Side-chain swaps in a minibinder against a cytochrome c domain

The binder covers a largely helical surface of a cytochrome c domain-containing protein from Gammaproteobacteria, where aromatic and aliphatic side chains lie alongside polar and acidic ones. All structures and outcomes here are computed predictions, and none comes from an assay.

Target sequence: MPDWPKLAGQGSNYIAHQLKAFKSGERKDPVMTAQAAPLSDADIADISAYFSQQKSTPAAGSKDAVAVAEPLFRAGDAARGIPACASCHGPKGAGNPAAGYPRIGSQHAKYTAKQLTAYRAGERKVGPTGQMMAAVASKLTDDEIQALASYITGVQ

Starting minibinder, 81 residues: MVRLTSRSGIRVTIRKERLPDGRTRFLVQNIDDPSIEVPVIMEPGDPPRKLLVLMRLVLFVVFGVEDAADVVRRARPFLLN

This is the structural model for those sequences.
């Protein structure tokens, strides 16, 4: 589902943390809060274990997006102070669970664009890593967000 | 097997099979796009709530069924029988 993140292959601790944040309202999304609201801690553990073990399947991204997104993803933009996406999320977008950086590779383009836009607007900034992503996203243009979102569907 | 249709028209099947070791495999598949297919496997001692919760999230997250709670409610006799 484009409006709900792919959970397959995501770190179980990240899934649990995000479901709790939706349930508490700390992460704002009326649809996700409604889905998370009835979940107990045991439910969240079961969901996190299940989805973390599922295989994630990349989708083909737009070829036009590569020219814009790949330099930002691999190298960032030092002039604007944009770090490489890969420096935190890895060259294949696999994330770094120990550091709290989620898997972003193979994620739905619509979801990625929505989240980068929310970070840029200051609507998502939960915790230190959320504040970090908000600072990064604040520097991205609309075109760069769309290009990254398309490019990331094909990253694994 | 049960066939269910969401309010938005998404059509899924859920098949149930008992495995030789006592586990139960539920296989969920989109009728109109069979490449969308995932298993939910239950251990013999797992509480029924675990299945209902997992099925709701699978239908919502993987299949895009916005009314997953209602679809699971309609499937409940099949899932728990």
């Amino acid at each position: 589902m484009p409006d709900w993140p792919k959970l397959a292959g995501q770190g179980s601790n990240y899934i649990a943390h995000q479901l709790k944040a939706f349930k508490s309202g700390e992460r704002k999304d009326p649809v996700m809060t409604a889905q998370a609201a009835p979940l107990s801690d045991a439910d969240i553990a079961d969901i996190s274990a299940y989805f973390s073990q599922q295989k994630s399947t990349p989708a083909a991204g737009s070829k036009d997006a590569v020219a814009v997104a790949e330099p930002l993803f691999r190298a960032g933009d030092a002039a604007r102070g944009i770090p490489a996406c890969a420096s935190c999320h890895g060259p294949k977008g696999a994330g770094n669970p120990a550091a709290g950086y989620p898997r972003i590779g193979s994620q739905h383009a619509k979801y990625t664009a929505k989240q980068l836009t929310a970070y840029r607007a200051g609507e998502r900034k939960v915790g230190p890593t959320g504040q970090m992503m908000a600072a990064v996203a604040s520097k991205l243009t609309d075109d760069e967000i769309q290009a990254l979102a398309s490019y990331i569907t094909g990253v694994q | 097997m049960v066939r269910l249709t969401s309010r938005s028209g998404i059509r899924v099947t859920i098949r149930k099979e008992r495995l030789p070791d006592g586990r139960t495999r539920f296989l969920v598949q989109n009728i109109d796009d069979p490449s969308i297919e995932v298993p939910v496997i239950m251990e013999p001692g797992d509480p029924p709530r675990k299945l209902l919760v997992l099925m709701r999230l699978v239908l919502f997250v993987v299949f895009g069924v916005e009314d997953a709670a209602d679809v699971v409610r309609r499937a409940r006799p099949f899932l728990l029988n």

Each step modifies the parent, meaning the best design so far.

Step 1 is L54→G in the binder's first helix, where leucine rests against target I47 and Y50. The swap badly hurts predicted binding, and the parent stays. No reliable pose emerges. Glycine probably both empties a hydrophobic contact and loosens the helix.

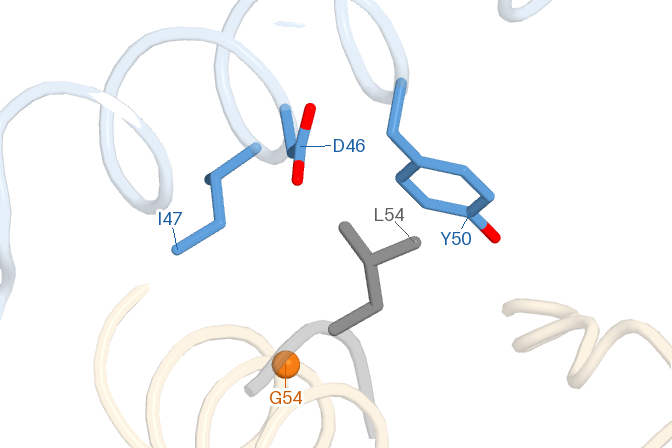
L54→G beside target D46, I47 and Y50, with the old side chain gray, the new one orange and target residues blue. The close-ups each come from a single predicted structure, whose polar contacts are dashed; only those that persist from model to model count as bonds in the text.

Step 2 pairs V40→I, on the fourth strand against target Y50, with L57→F, on the helix against target I47 and F51. Compared with the parent, the variant shows a large gain in predicted affinity, and both swaps carry forward. Binder I40 still meets target Y50, F57 adds target L19, Q35 and L39, and binder L54 picks up target D46. The ring plausibly fills space that leucine leaves open, though neither swap is tested alone.

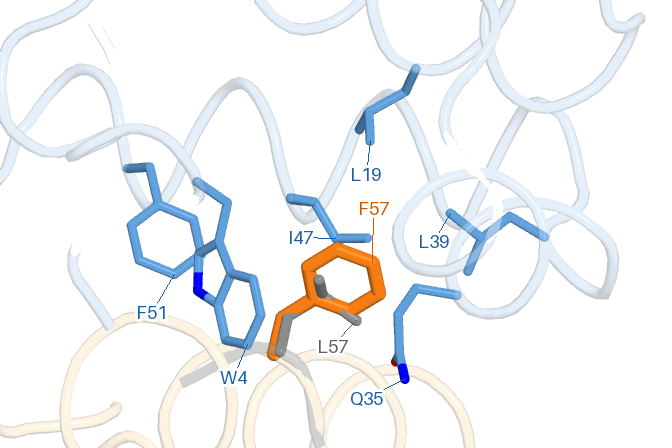
L57→F among target W4, L19, Q35, L39, I47 and F51.

Step 3 combines F60→Y and E66→D. The helix phenylalanine lies against target W4, V31 and Q35, while the loop glutamate grazes target M1, W4 and Q35. If these swaps go ahead, the parent is predicted to remain the better binder, so it stays. Tyrosine keeps the same partners and aspartate has no lasting ones, which does little to explain the loss.

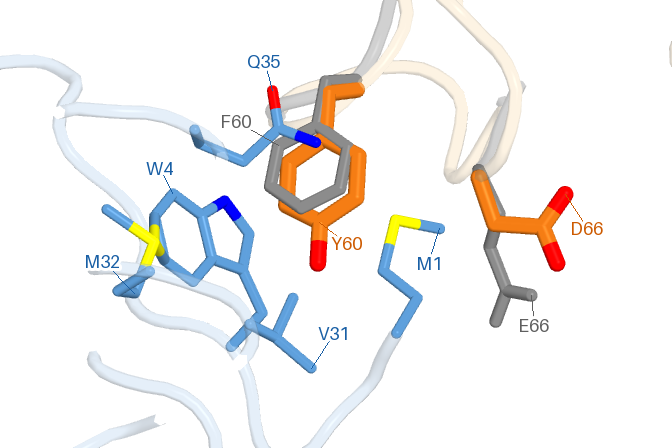
F60→Y and E66→D with target M1, W4, V31, M32 and Q35.

Step 4 makes P39→G and F57→H. The strand proline forms a backbone hydrogen bond to target Y50, and the phenylalanine touches target L19, Q35, L39, I47 and F51. Given these swaps, the variant is expected to fall short of the parent and is dropped. Glycine keeps the hydrogen bond, but histidine loses target L19 and Q35. A smaller, polar ring may suit this pocket poorly, or glycine may slacken the strand.

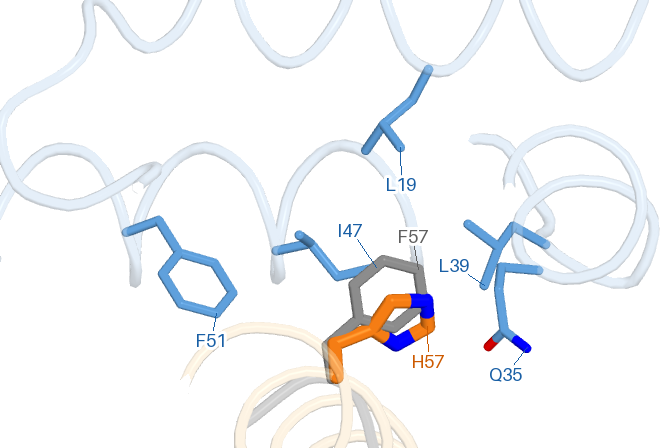
F57→H with target L19, Q35, L39, I47 and F51.

Step 5 tries V61→H, at a helix position touching target L7 and F51. Modelled binding rises, and the variant becomes the parent. Histidine keeps both partners and adds target M32, while binder F57 now also meets target L7. The ring seems to cover surface beyond valine's reach.

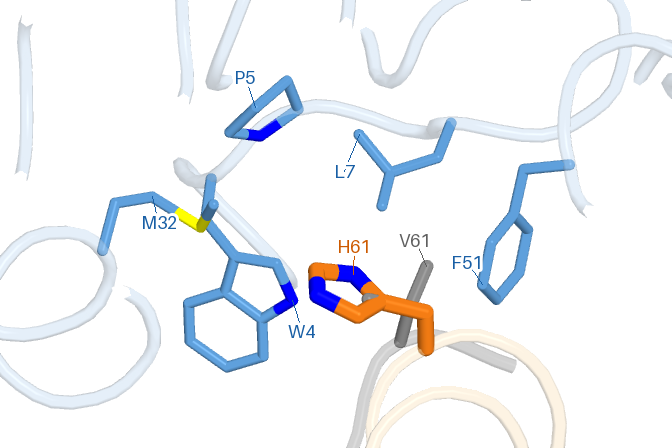
V61→H near target W4, P5, L7, M32 and F51.

Step 6 builds K50→N from the parent, replacing a helix lysine that leans on target D46. The variant is predicted to be much the weaker binder and is set aside. It docks differently, with the asparagine hydrogen-bonded to the backbone of target R74. A long, positive side chain beside the acidic patch may help hold the original pose.

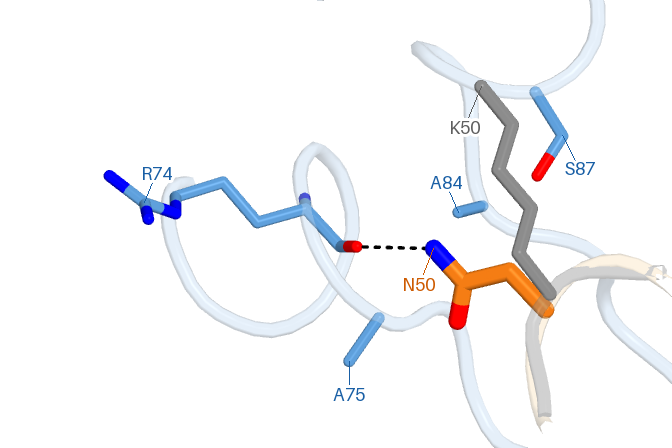
K50→N with target R74, A75, A84 and S87, the old binder superposed on the new pose.

Step 7 changes two helix arginines, R49→P and R56→H. The first forms a salt bridge with target D43 and a hydrogen bond to the backbone of target P38. The second hydrogen-bonds to both backbone and side chain of target Q35. The pair severely hurts computed binding, and the parent stays. No dependable pose is found. Proline removes a charge pair and could distort the helix, but its share of the loss is not isolated.

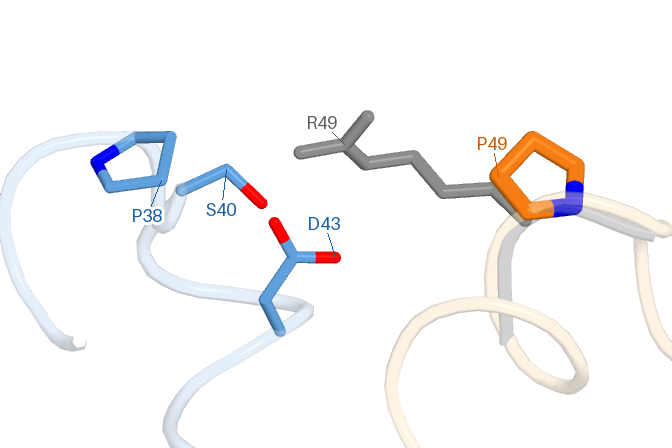
R49→P near target P38, S40 and D43, the variant superposed on the earlier design's pose.

Step 8 joins P39→E, at the backbone hydrogen bond to target Y50, with E43→D, at a binder loop position with no lasting target contact. Compared with the parent, the variant shows about the same predicted affinity and is not kept. The hydrogen bond survives, presumably because it needs only the binder's main chain, and the loop residue stays unengaged.

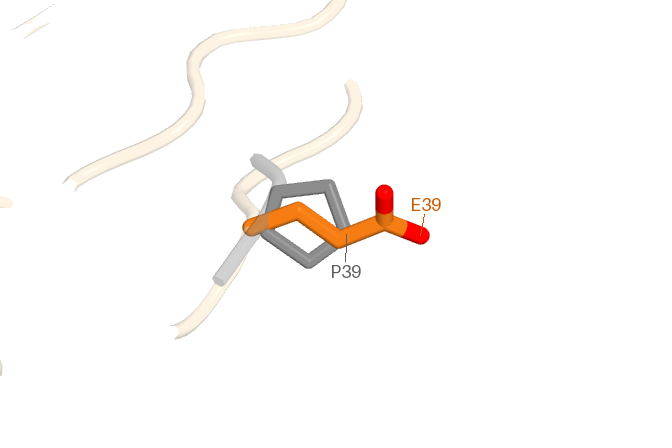
P39→E, with no target residue near enough to draw.

Step 9 couples K50→N with H61→W. The lysine touches target D46, and the histidine touches target L7, M32 and F51. With these swaps made, the parent is predicted to be the better binder by far, and it stays. The variant has no trustworthy pose. Since K50→N alone is already costly, this says little about tryptophan.

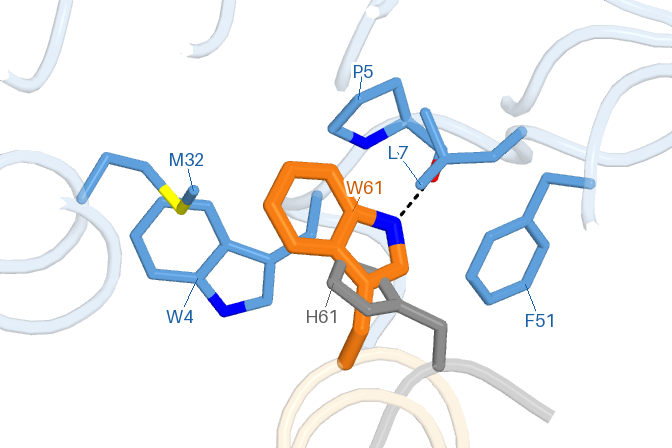
H61→W with target W4, P5, L7, M32 and F51.

Step 10 is R56→N, shortening the side chain that hydrogen-bonds to target Q35. Given this swap, the variant is expected to roughly equal the parent, which stays. Asparagine only brushes target Q35, but binder H61 gains a hydrogen bond to it. Either that compensates or the arginine's bonds contribute little.

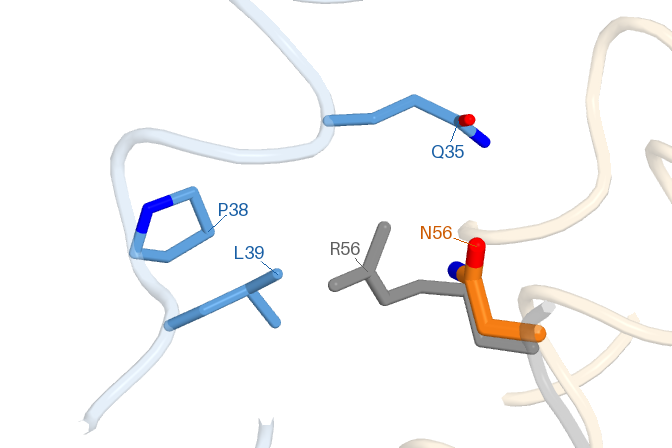
R56→N beside target Q35, P38 and L39.

Step 11 tries F57→V with H61→R. The phenylalanine sits among target L7, L19, Q35, L39, I47 and F51, and the histidine against target L7, M32 and F51. Modelled binding drops sharply, and neither swap is kept. Valine reaches only target I47 and F51, while arginine shifts to target W4 and P5, hydrogen-bonding to the latter's backbone. Binder R49 and R56 lose their bonds to the target backbone, and binder L54 leaves target D46. An underfilled pocket and a charge near hydrophobic surface could both contribute.

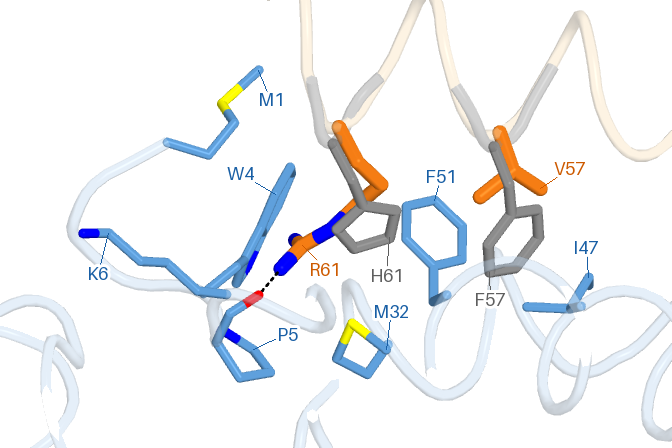
H61→R and F57→V with target residues including W4, P5, M32, I47 and F51.

Step 12 builds V38→L and V53→Y into the parent. The first valine, on the strand, skims target Y50 and Q54, and the second, on the helix, contacts target D43 and I47. The variant is predicted to be neither clearly stronger nor weaker, so the parent stays. Leucine settles against target Y50, and tyrosine trades target I47 for P38 and L39. Binder R49 and R56 lose their bonds to the target backbone and L54 its contact with target D46, so gains and losses may cancel.

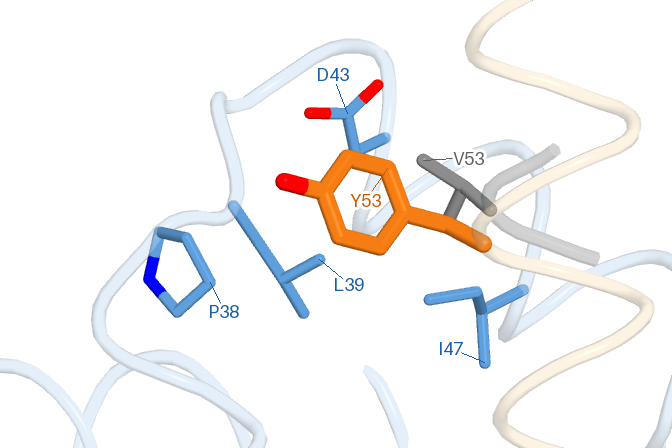
V53→Y with target P38, L39, D43 and I47.

Step 13 pairs V2→I, on the first strand and without a persistent target partner, with P39→E, at the backbone bond to target Y50. The pair neither helps nor hurts predicted binding appreciably, and the parent stays. Contacts at both positions are unchanged, suggesting again that glutamate is tolerated here.

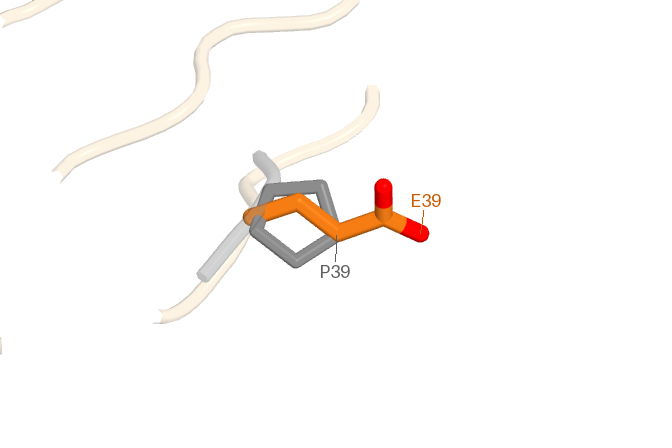
P39→E, with no target residue within drawing range.

Step 14 combines V53→K and H61→Y. The valine lies against target D43 and I47, and the histidine against target L7, M32 and F51. Compared with the parent, the variant shows a large loss of predicted affinity and is dropped. Lysine leaves target I47 and forms a salt bridge with target D43, while binder R49 loses its own bridge and its hydrogen bond to target P38. Tyrosine touches target W4, P5, L7 and M32 and hydrogen-bonds to the P5 backbone. Binder V62 gains target F51, and binder L54 loses target D46. Lysine may be displacing the arginine, though tyrosine could share the blame.

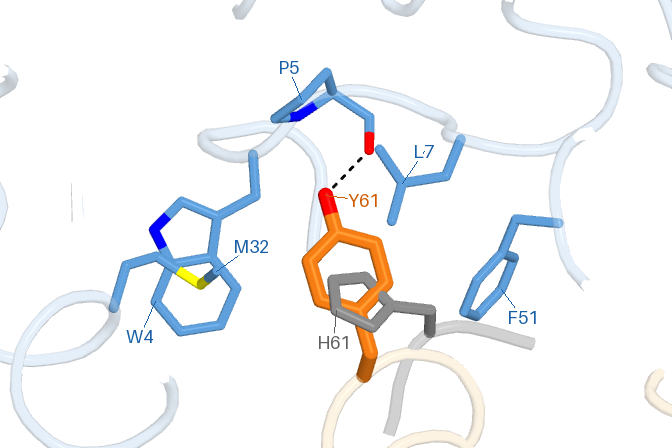
H61→Y among target W4, P5, L7, M32 and F51.

Step 15 is F57→Y, in the pocket lined by target L7, L19, Q35, L39, I47 and F51. If the swap goes ahead, the parent is predicted to be roughly matched, so it stays. Tyrosine loses target L7 and L19 but hydrogen-bonds to the backbone of target Q35, which may repay the lost packing.

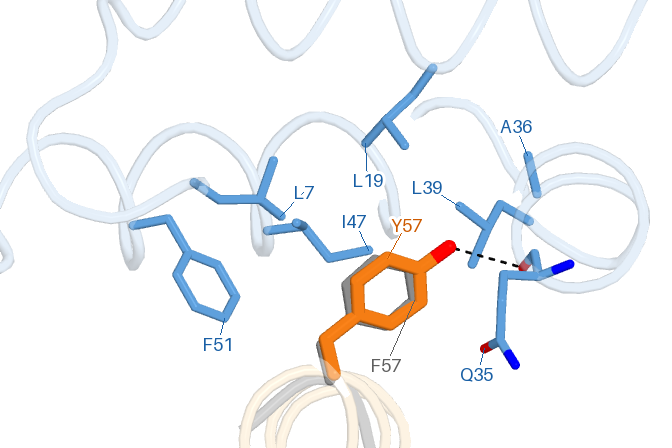
F57→Y with target L7, L19, Q35, A36, L39, I47 and F51.

Step 16 makes K50→R and H61→F. The lysine rests on target D46, and the histidine on target L7, M32 and F51. Given these swaps, the variant is expected to surpass the parent, and both are kept. Arginine retains target D46, although binder L54 loses it. Phenylalanine keeps target L7 and M32, gives up F51 and adds W4 and Q35. A less polar ring may suit this patch while arginine preserves the positive charge, but their effects cannot be separated.

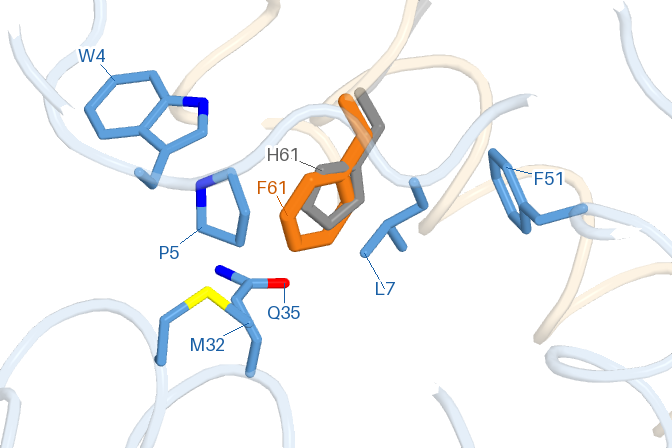
H61→F with target W4, P5, L7, M32, Q35 and F51.

The best design overall comes from step 16. It carries V40→I, K50→R, L57→F and V61→F, has a confidently modelled interface, and is predicted to bind far better than the start.

Final sequence: MVRLTSRSGIRVTIRKERLPDGRTRFLVQNIDDPSIEVPIIMEPGDPPRRLLVLMRFVLFFVFGVEDAADVVRRARPFLLN

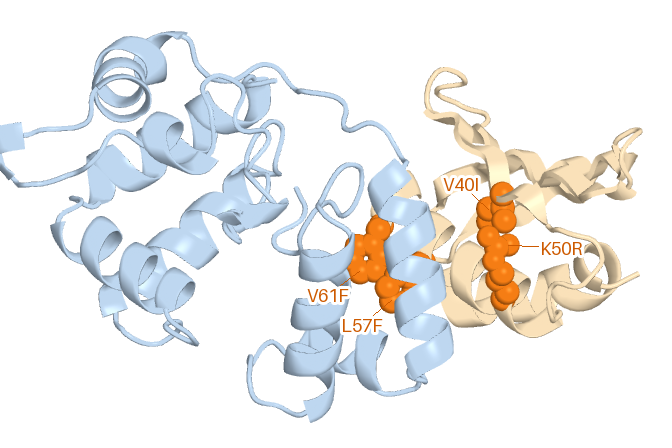
The whole final complex, with the target pale blue, the binder pale orange and side chains that differ from the start as orange spheres.

Against this target, the predictions favor a helix with a hydrophobic, ring-rich face. Binder position 57 does best with phenylalanine or tyrosine against target L39, I47 and F51, supported by leucine at binder 54 over target I47 and Y50. At binder 61, histidine beats valine and phenylalanine features in the best design, both reaching target M32. That design also keeps binder F60 against target W4, and binder I40 against target Y50.

Along the acidic edge, the predictions favor long, positive side chains: arginine at binder 49 facing target D43, and lysine or arginine at binder 50 beside target D46. Binder 39, which bonds through its backbone, tolerates glutamate, and binder 56 tolerates asparagine. The clearest swaps to avoid are L54→G and K50→N. Proline at binder 49, lysine at 53, valine or histidine at 57, tyrosine at 60, and arginine or tyrosine at 61 are also suspect, though each is seen only alongside another swap.